The target is a DUF2922 domain-containing protein from Methylobacterium tardum.

Target sequence: MAYKITFRKGKRVSATKLWPCDLEAAIAHARAQLPLQRDQSGATSVSVTCERTGDVVFTCTEQPESLGV

Starting nanobody, numbered sequentially along the chain: QVQLVESGGGSVQAGGSLRLSCAASGTGYRIYSMGWFRQAPGKEREGVAALDTDNGSTYYADSVKGRFTVSLDNAKNTVYLQMNSLKPEDTALYYCAANARRRGSISDDDDPTYWGQGTQVTVSA

Structure prediction before any mutation:
């Protein structure tokens, strides 16, 4: 089974990455990478999609950095 | 569109090595990720390895960790899969895949996945 990990700034897709492993690992990776993608490209959310079915199986939205102070 | 051309498949004995190549072409596109998938007869297609083309990070299915290595030649948009310590259960049709976007486009849809034609790897006992 394969997944896609998609980063967005608002509604705009900034990057889509292939994930060749299990779903639990994809979700963990997506969560860990969102802050880095925010800092580098302004990403505000990440989703994980099943490559075979197209179903979105996870979504996470990063809060603005000013609120995290 | 993006085109992917695989090469390097073949037959080897167990314990042998093969190196697959996948060249990506398509003017005006940015590739974000490239990877390898495989399908054996009577089985579902499964992920093998993937590479983040922005930062070079690599990811592997558990069944191939420590034996396979994915790498990228950025100048040629070519991803490689070095397969060592091959086992009969690695026998499959190997597909290259990439996620890419036309430069300058804005979309709320995922980037499409582009697939190669596949290259056969056969490992005999």
């Amino acid at each position: 089974m394969a997944y896609k990990i998609t980063f967005r700034k608002g509604k705009r897709v900034s990057a889509t990455k292939l994930w060749p492993c299990d779903l639990e690992a994809a979700i963990a990776h997506a969560r860990a990478q969102l802050p880095l993608q925010r800092d580098q490209s302004g990403a505000t959310s990440v989703s994980v999609t099943c490559e075979r079915t197209g179903d979105v199986v996870f979504t996470c939205t990063e809060q603005p950095e000013s609120l995290g102070v | 569109q993006v085109q992917l051309v695989e090469s390097g498949g073949g037959s080897v004995q167990a314990g042998g090595s093969l190196r697959l190549s996948c060249a990506a072409s398509g003017t005006g596109y940015r590739i974000y990720s490239m990877g390898w998938f495989r399908q054996a007869p009577g089985k579902e297609r499964e992920g093998v390895a993937a590479l983040d083309t922005d930062n070079g990070s690599t990811y592997y299915a558990d069944s191939v960790k420590g034996r396979f290595t994915v790498s990228l030649d950025n100048a040629k948009n070519t991803v490689y899969l070095q397969m060592n310590s091959l086992k009969p259960e690695d026998t499959a049709l190997y597909y290259c895949a990439a996620n890419a976007r036309r430069r300058g486009s804005i979309s709320d849809d995922d980037d499409p996945t582009y697939w190669g034609q596949g290259t056969q790897v056969t490992v005999s006992a």

All structures and binding changes here are a computational model's predictions rather than laboratory observations.

Trial 1 made two binder edits, N55D in CDR2 and I106Y in CDR3. N55 had no lasting contact, while I106 lay against the target's R12. Predicted binding was stronger, and both edits were kept. D55 hydrogen-bonded to target Q33, and Y106 stayed on R12, where an aromatic ring may suit arginine's flat charged group. Either edit could have been responsible.

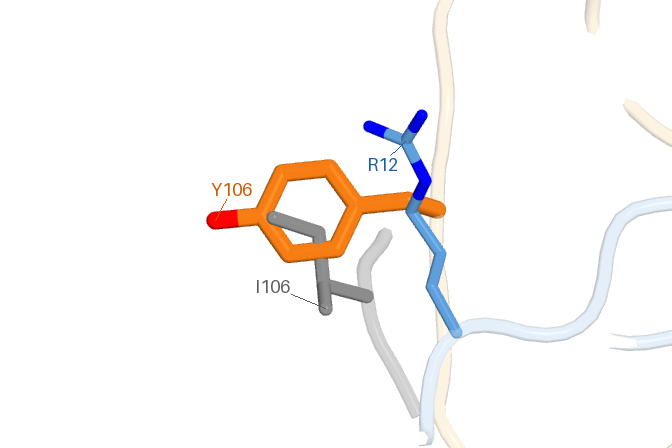
I106Y beside target R12, with the old side chain gray, the new one orange and the target blue. Throughout, dashed lines are the polar contacts of just the one model drawn; the text goes by what most predictions agree on, which may be fewer bonds.

Trial 2 paired D54W with D110K. D54 in CDR2 formed a salt bridge with target K17 and hydrogen bonds to Q37 and Q40; D110 in CDR3 touched target T6 and T16 and paired with R8. The edits were predicted to be very damaging, and no reliable complex emerged. Removing two salt bridges while placing lysine near arginine was a plausible cause.

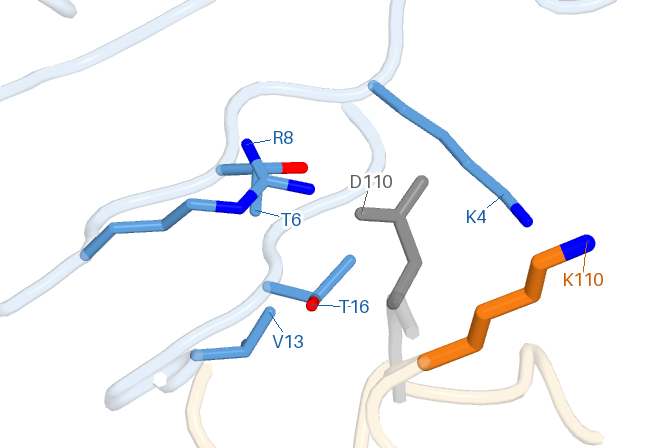
D110K near target K4, T6 and R8.

Trial 3 tried D111S in CDR3, where the aspartate packed against and hydrogen-bonded to target T16. This was predicted to weaken binding. Serine only grazed target K4 and T16, and was probably too small to maintain the contact with that strand.

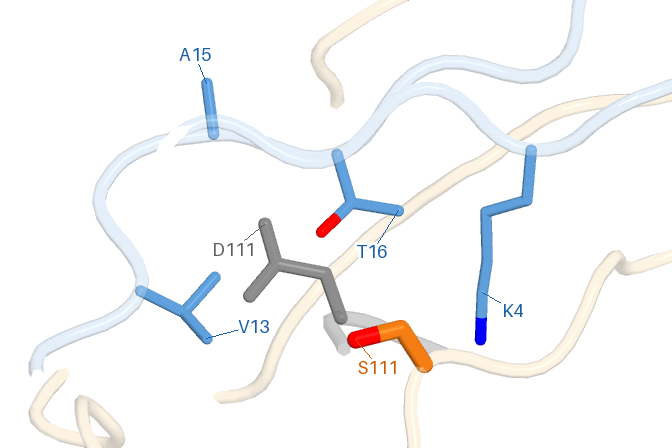
D111S with target K4, V13, A15 and T16.

Trial 4 combined D52Q and R101V. D52 in CDR2 had a salt bridge to target K17, touched W19 and hydrogen-bonded to H29, while R101 in CDR3 held target V13. Predicted binding was weaker. The binder shifted, leaving Q52 on target W19 alone and V101 against L36. Losing polar anchors in two loops may have let it slide.

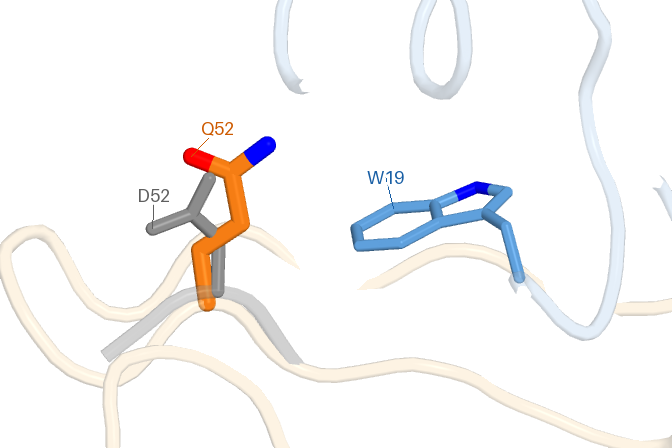
D52Q beside target W19.

Trial 5 brought together D52Y, D54P, Y59H and D110K. The three aspartates formed salt bridges with the target's K17 or R8, and Y59 in CDR2 covered target W19, P20 and C21. The set was predicted to be highly deleterious. The binder found no dependable placement, perhaps because so many charge pairs vanished together.

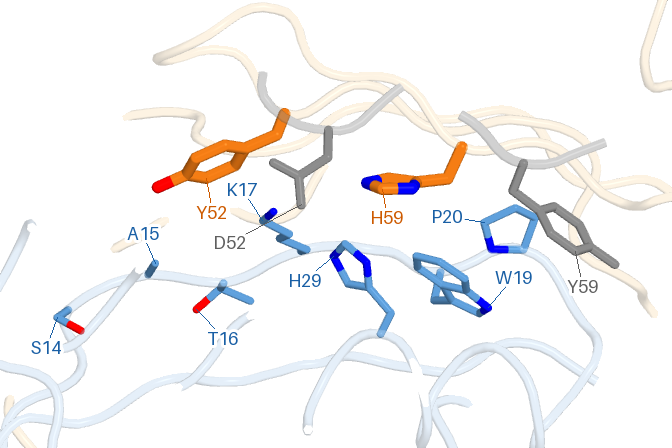
Y59H and D52Y near target K17, W19, P20 and H29.

Trial 6 introduced D52W, Y59W, N99Y and D111N. D52 and Y59 met the target around W19, N99 in CDR3 touched target T16 through L18, and D111 held T16. Predicted binding was far weaker, with no trustworthy arrangement of the two proteins. Three enlarged side chains may have crowded the interface, though no single edit could be blamed.

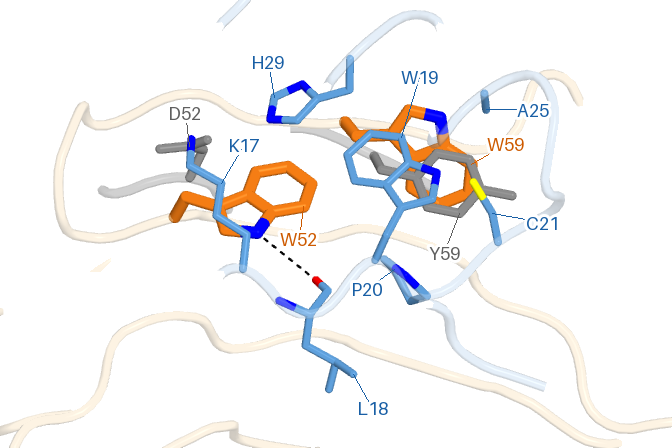
D52W and Y59W near target K17, W19, P20 and H29.

In trial 7, D52S alone replaced the aspartate that contacted target K17, W19 and H29. It was predicted to weaken binding greatly, and the complex could not be modelled with confidence. Serine presumably gave up the salt bridge and offered little in return.

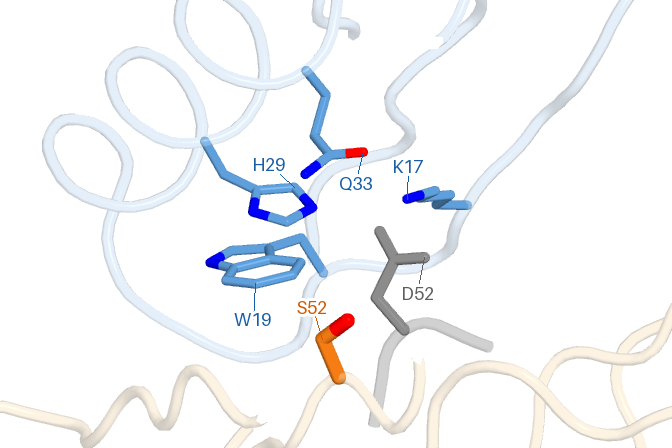
D52S among target K17, W19, H29 and Q33.

Trial 8 put leucine in the same spot between target K17, W19 and H29, with D52L. This too was predicted to be severely damaging, and no convincing complex formed. A medium-sized hydrophobic side chain apparently could not repay the lost polar bonds.

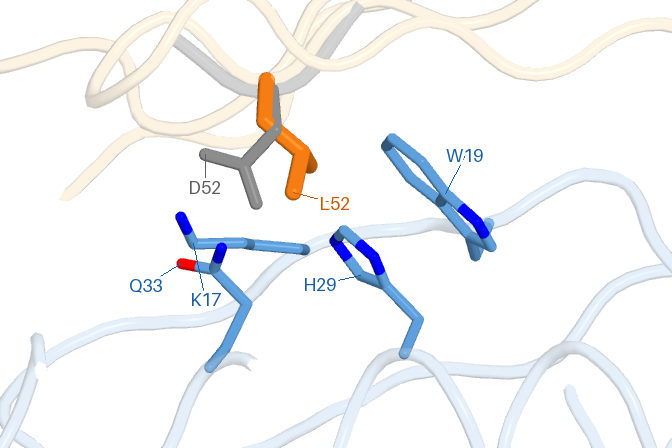
D52L among target K17, W19, H29 and Q33.

Trial 9 made Y32D, A50V, D52W and N99V. Y32 in CDR1 touched target S14, A15 and K17, and A50 in CDR2 lay on target W19 and P20. D52 still paired with target K17, and N99 contacted T16 through L18. The combination was predicted to be advantageous, and all four edits joined the best design so far.

W52 spread across target I5, K17, W19, H29 and Q33 and hydrogen-bonded to the L18 backbone. Both valines packed against target L18, and D32 bonded to the T16 backbone. Broad packing plausibly made up for the lost salt bridge. D52W had also been part of trial 6, so its neighbours probably mattered, and it could not take the credit alone.

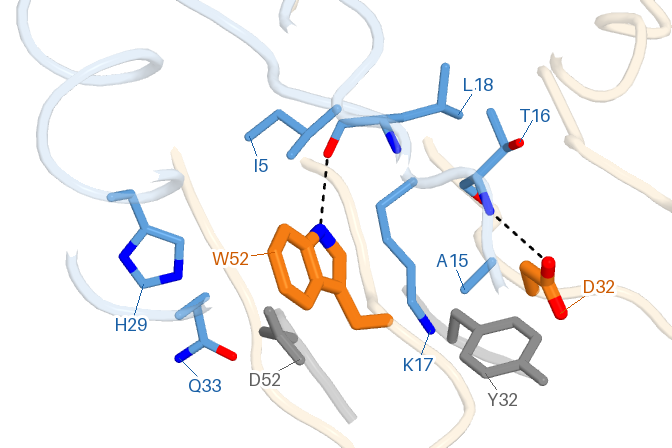
D52W and Y32D with target I5, A15, T16, K17, L18, H29 and Q33.

Trial 10 tested D32G with R101L. D32 hydrogen-bonded to target T16 and K17, and R101 to the backbone of target V13 and S14. Predicted binding was much weaker. Neither replacement stayed in contact, and W52 came away from target H29 and Q33. Glycine and leucine lack polar side chains, which likely loosened the hold on this strand.

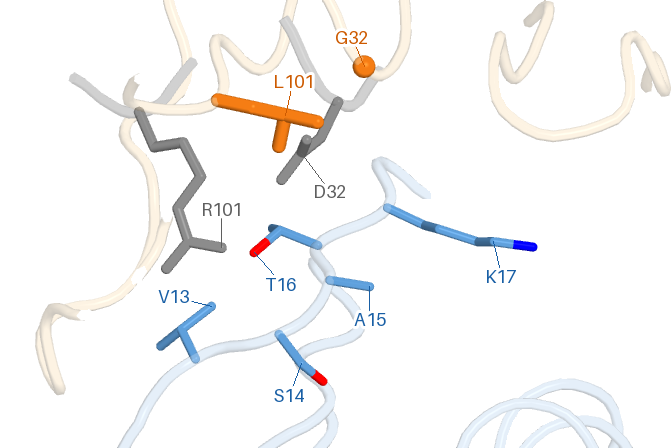
D32G and R101L along target V13 to K17.

Trial 11 made D110H. In the best design so far, D110 rested on target T6 and formed a salt bridge with K4. The edit was predicted to be deleterious. Histidine merely brushed target T49, and the binder's D108 and D111 lost backbone hydrogen bonds, suggesting that the larger ring unsettled this part of CDR3.

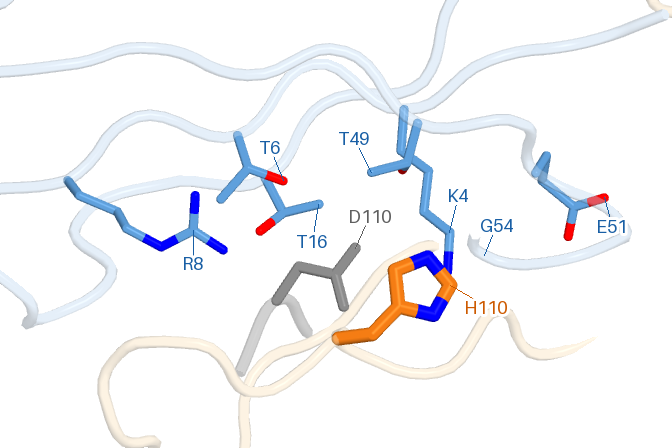
D110H near target K4, T6, R8 and T49.

Trial 12 changed a CDR1 residue that only skimmed target S14, with R30Q. The edit was predicted to be neutral and was not kept. Glutamine made no persistent contact, so this peripheral position probably contributed little.

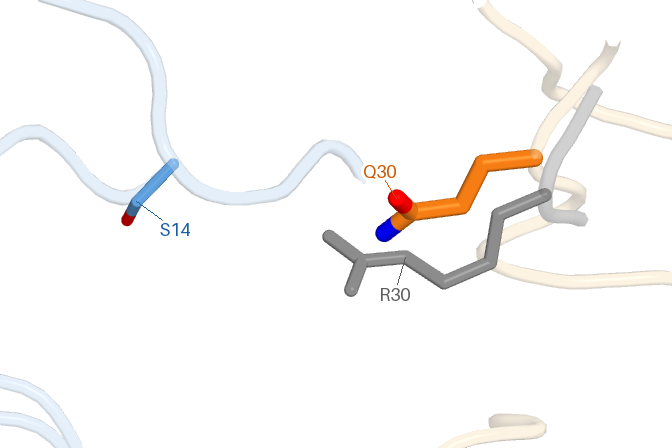
R30Q near target S14.

Trial 13 combined D110E and P112S in CDR3. D110 contacted target K4 and T6, while P112 lightly touched K4. The pair was predicted to weaken binding. Neither new residue held on to the target, and the binder's S107 lost its backbone bond to target V13. Glutamate's extra length or the loss of proline's rigidity may have disturbed the loop.

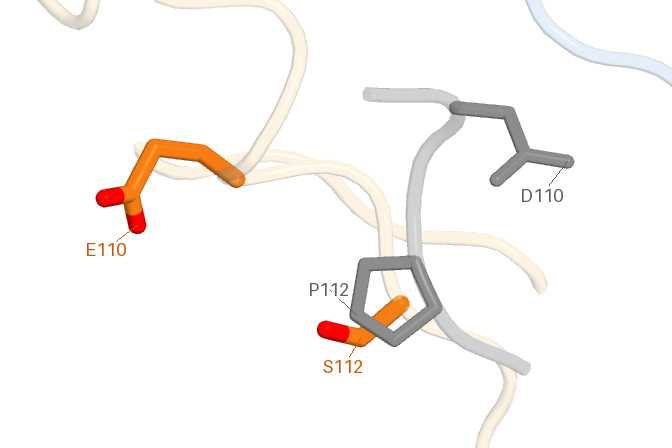
D110E and P112S, with no target residue close enough to draw.

Trial 14 tried D110P, again replacing the aspartate beside target K4 and T6. It was predicted to be beneficial and was carried forward. Proline kept the packing on T6 without the salt bridge. Its compact ring may have steadied the loop, suggesting that shape mattered more than charge, though the contacts alone did not explain the gain.

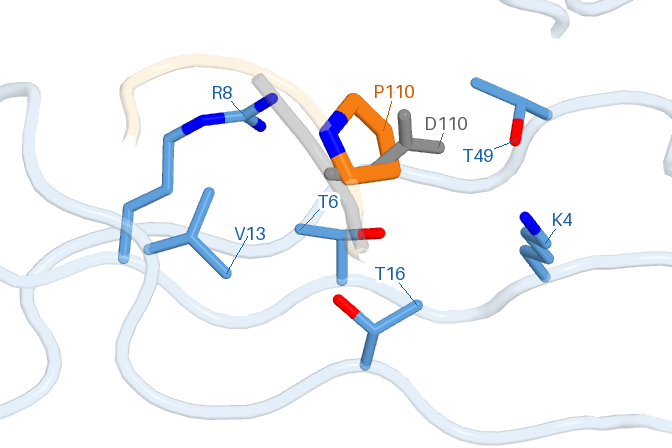
D110P near target K4, T6 and R8.

Trial 15 made S33N in CDR1, where serine lay against target K17 and L18 and bonded to the L18 backbone. Predicted binding was weaker. Asparagine kept those contacts and added a bond to the target's T16 backbone, but the binder's D32 lost its own bond there. The larger side chain may have competed with its neighbour.

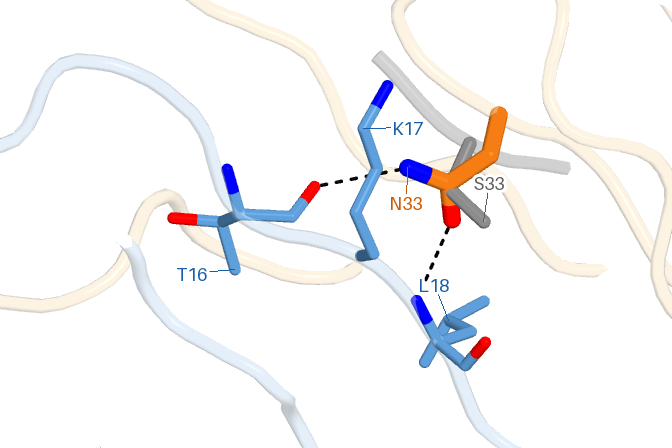
S33N with target T16, K17 and L18.

Trial 16 paired A97Y and S107G in CDR3. A97 scarcely reached target L18, and S107 shared a backbone hydrogen bond with target V13. The edits were predicted to be very damaging. G107 kept that bond and Y97 packed on L18, but the binder's D32 and S33 lost hydrogen bonds to the target. Tyrosine's bulk may have displaced CDR1, or glycine may have slackened CDR3.

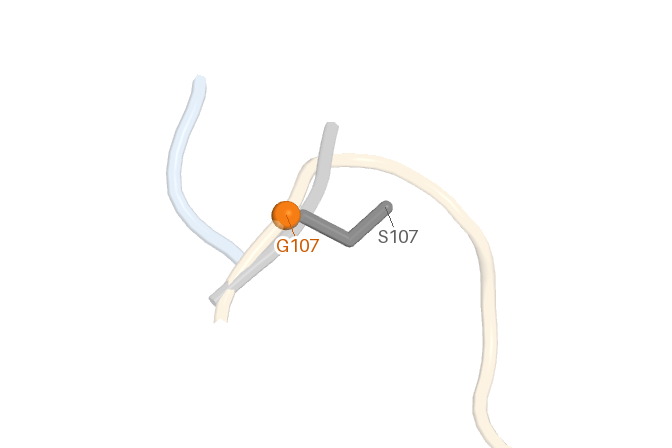
S107G, with no target residue close enough to draw.

Trial 17 tried D111Y, at an aspartate that bonded through its backbone to target K4 and T16 and also met T16 with its side chain. The edit was predicted to be tolerated, with no clear gain, and was not kept. Tyrosine preserved the backbone bonds and reached target V13 and A15, while the binder's R101 let go of V13. The new contacts seemed simply to replace old ones.

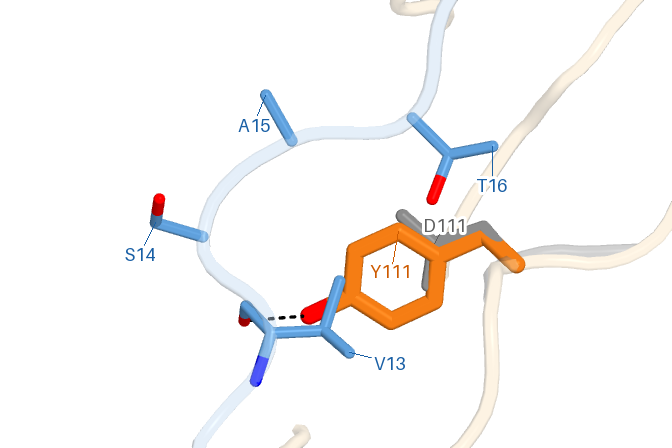
D111Y along target V13 to T16.

Trial 18 introduced R30P, S33A, A97F and D108F. R30 and S33 bonded to the target backbone at S14 and L18, A97 was just within reach of L18, and D108 in CDR3 contacted target R8 and K11. Predicted binding was far weaker, and no credible complex appeared. Lost hydrogen bonds and added bulk could both have contributed.

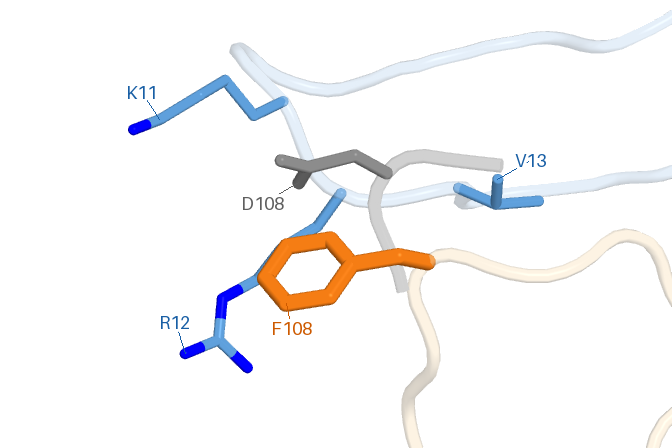
D108F near target K11, R12 and V13.

Trial 19 made V50Y and T113E. V50 packed on target L18, W19 and P20, and T113 in CDR3 hydrogen-bonded to target K4 and E51. The pair was predicted to be highly deleterious. The binder docked differently, with Y50 off L18 and E113 only grazing target M1, A2 and P20. Crowding by tyrosine and repulsion from target E51 were both plausible causes.

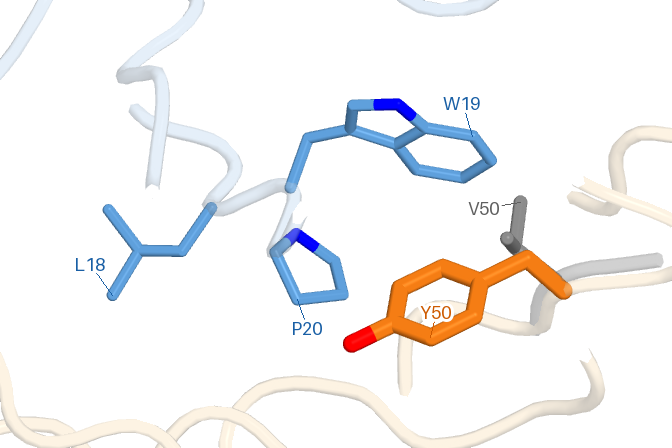
V50Y beside target L18, W19 and P20.

The best design overall came from trial 14 and carried Y32D, A50V, D52W, N55D, N99V, I106Y and D110P. Its predicted binding was much stronger than the starting nanobody's, with moderate confidence in the modelled interface.

Final sequence: QVQLVESGGGSVQAGGSLRLSCAASGTGYRIDSMGWFRQAPGKEREGVAVLWTDDGSTYYADSVKGRFTVSLDNAKNTVYLQMNSLKPEDTALYYCAAVARRRGSYSDDPDPTYWGQGTQVTVSA

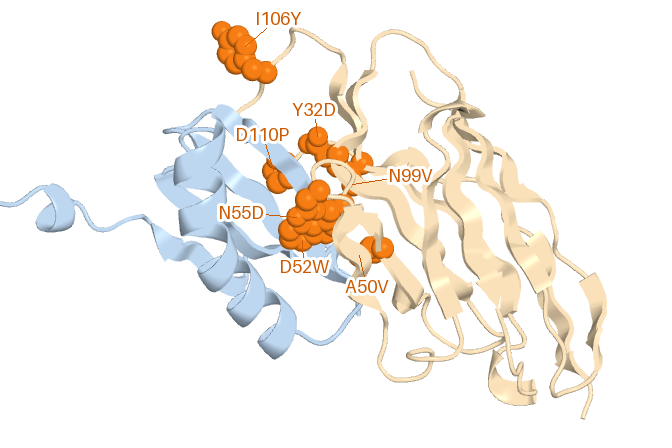
The final complex, with the target pale blue, the binder pale orange and the changed side chains as orange spheres.

The predictions favored a binder that gripped the target's strand from V13 to W19. On the binder, that meant hydrogen-bonding side chains at 32, 33 and 101, with serine preferred to asparagine at 33, and backbone bonds from 107 and 111. Aspartate or tyrosine served at 111, whereas serine fell short. Tryptophan at 52 covered the patch around target K17, W19 and H29, as part of a set with D32 and compact valines at 50 and 99. Alongside it, the binder kept D54 for target K17, Y59 for W19 and P20, Y106 for R12 and T113 for K4 and E51. Proline was the preferred residue at binder position 110, against target T6.

The predictions argued against removing binder D52 without replacing its contacts, and against histidine at 110. With less certainty, because the edits came in groups, they also disfavored lysine or glutamate at 110, aromatic bulk at 50 or 97, and a negative charge at 113, beside the target's E51.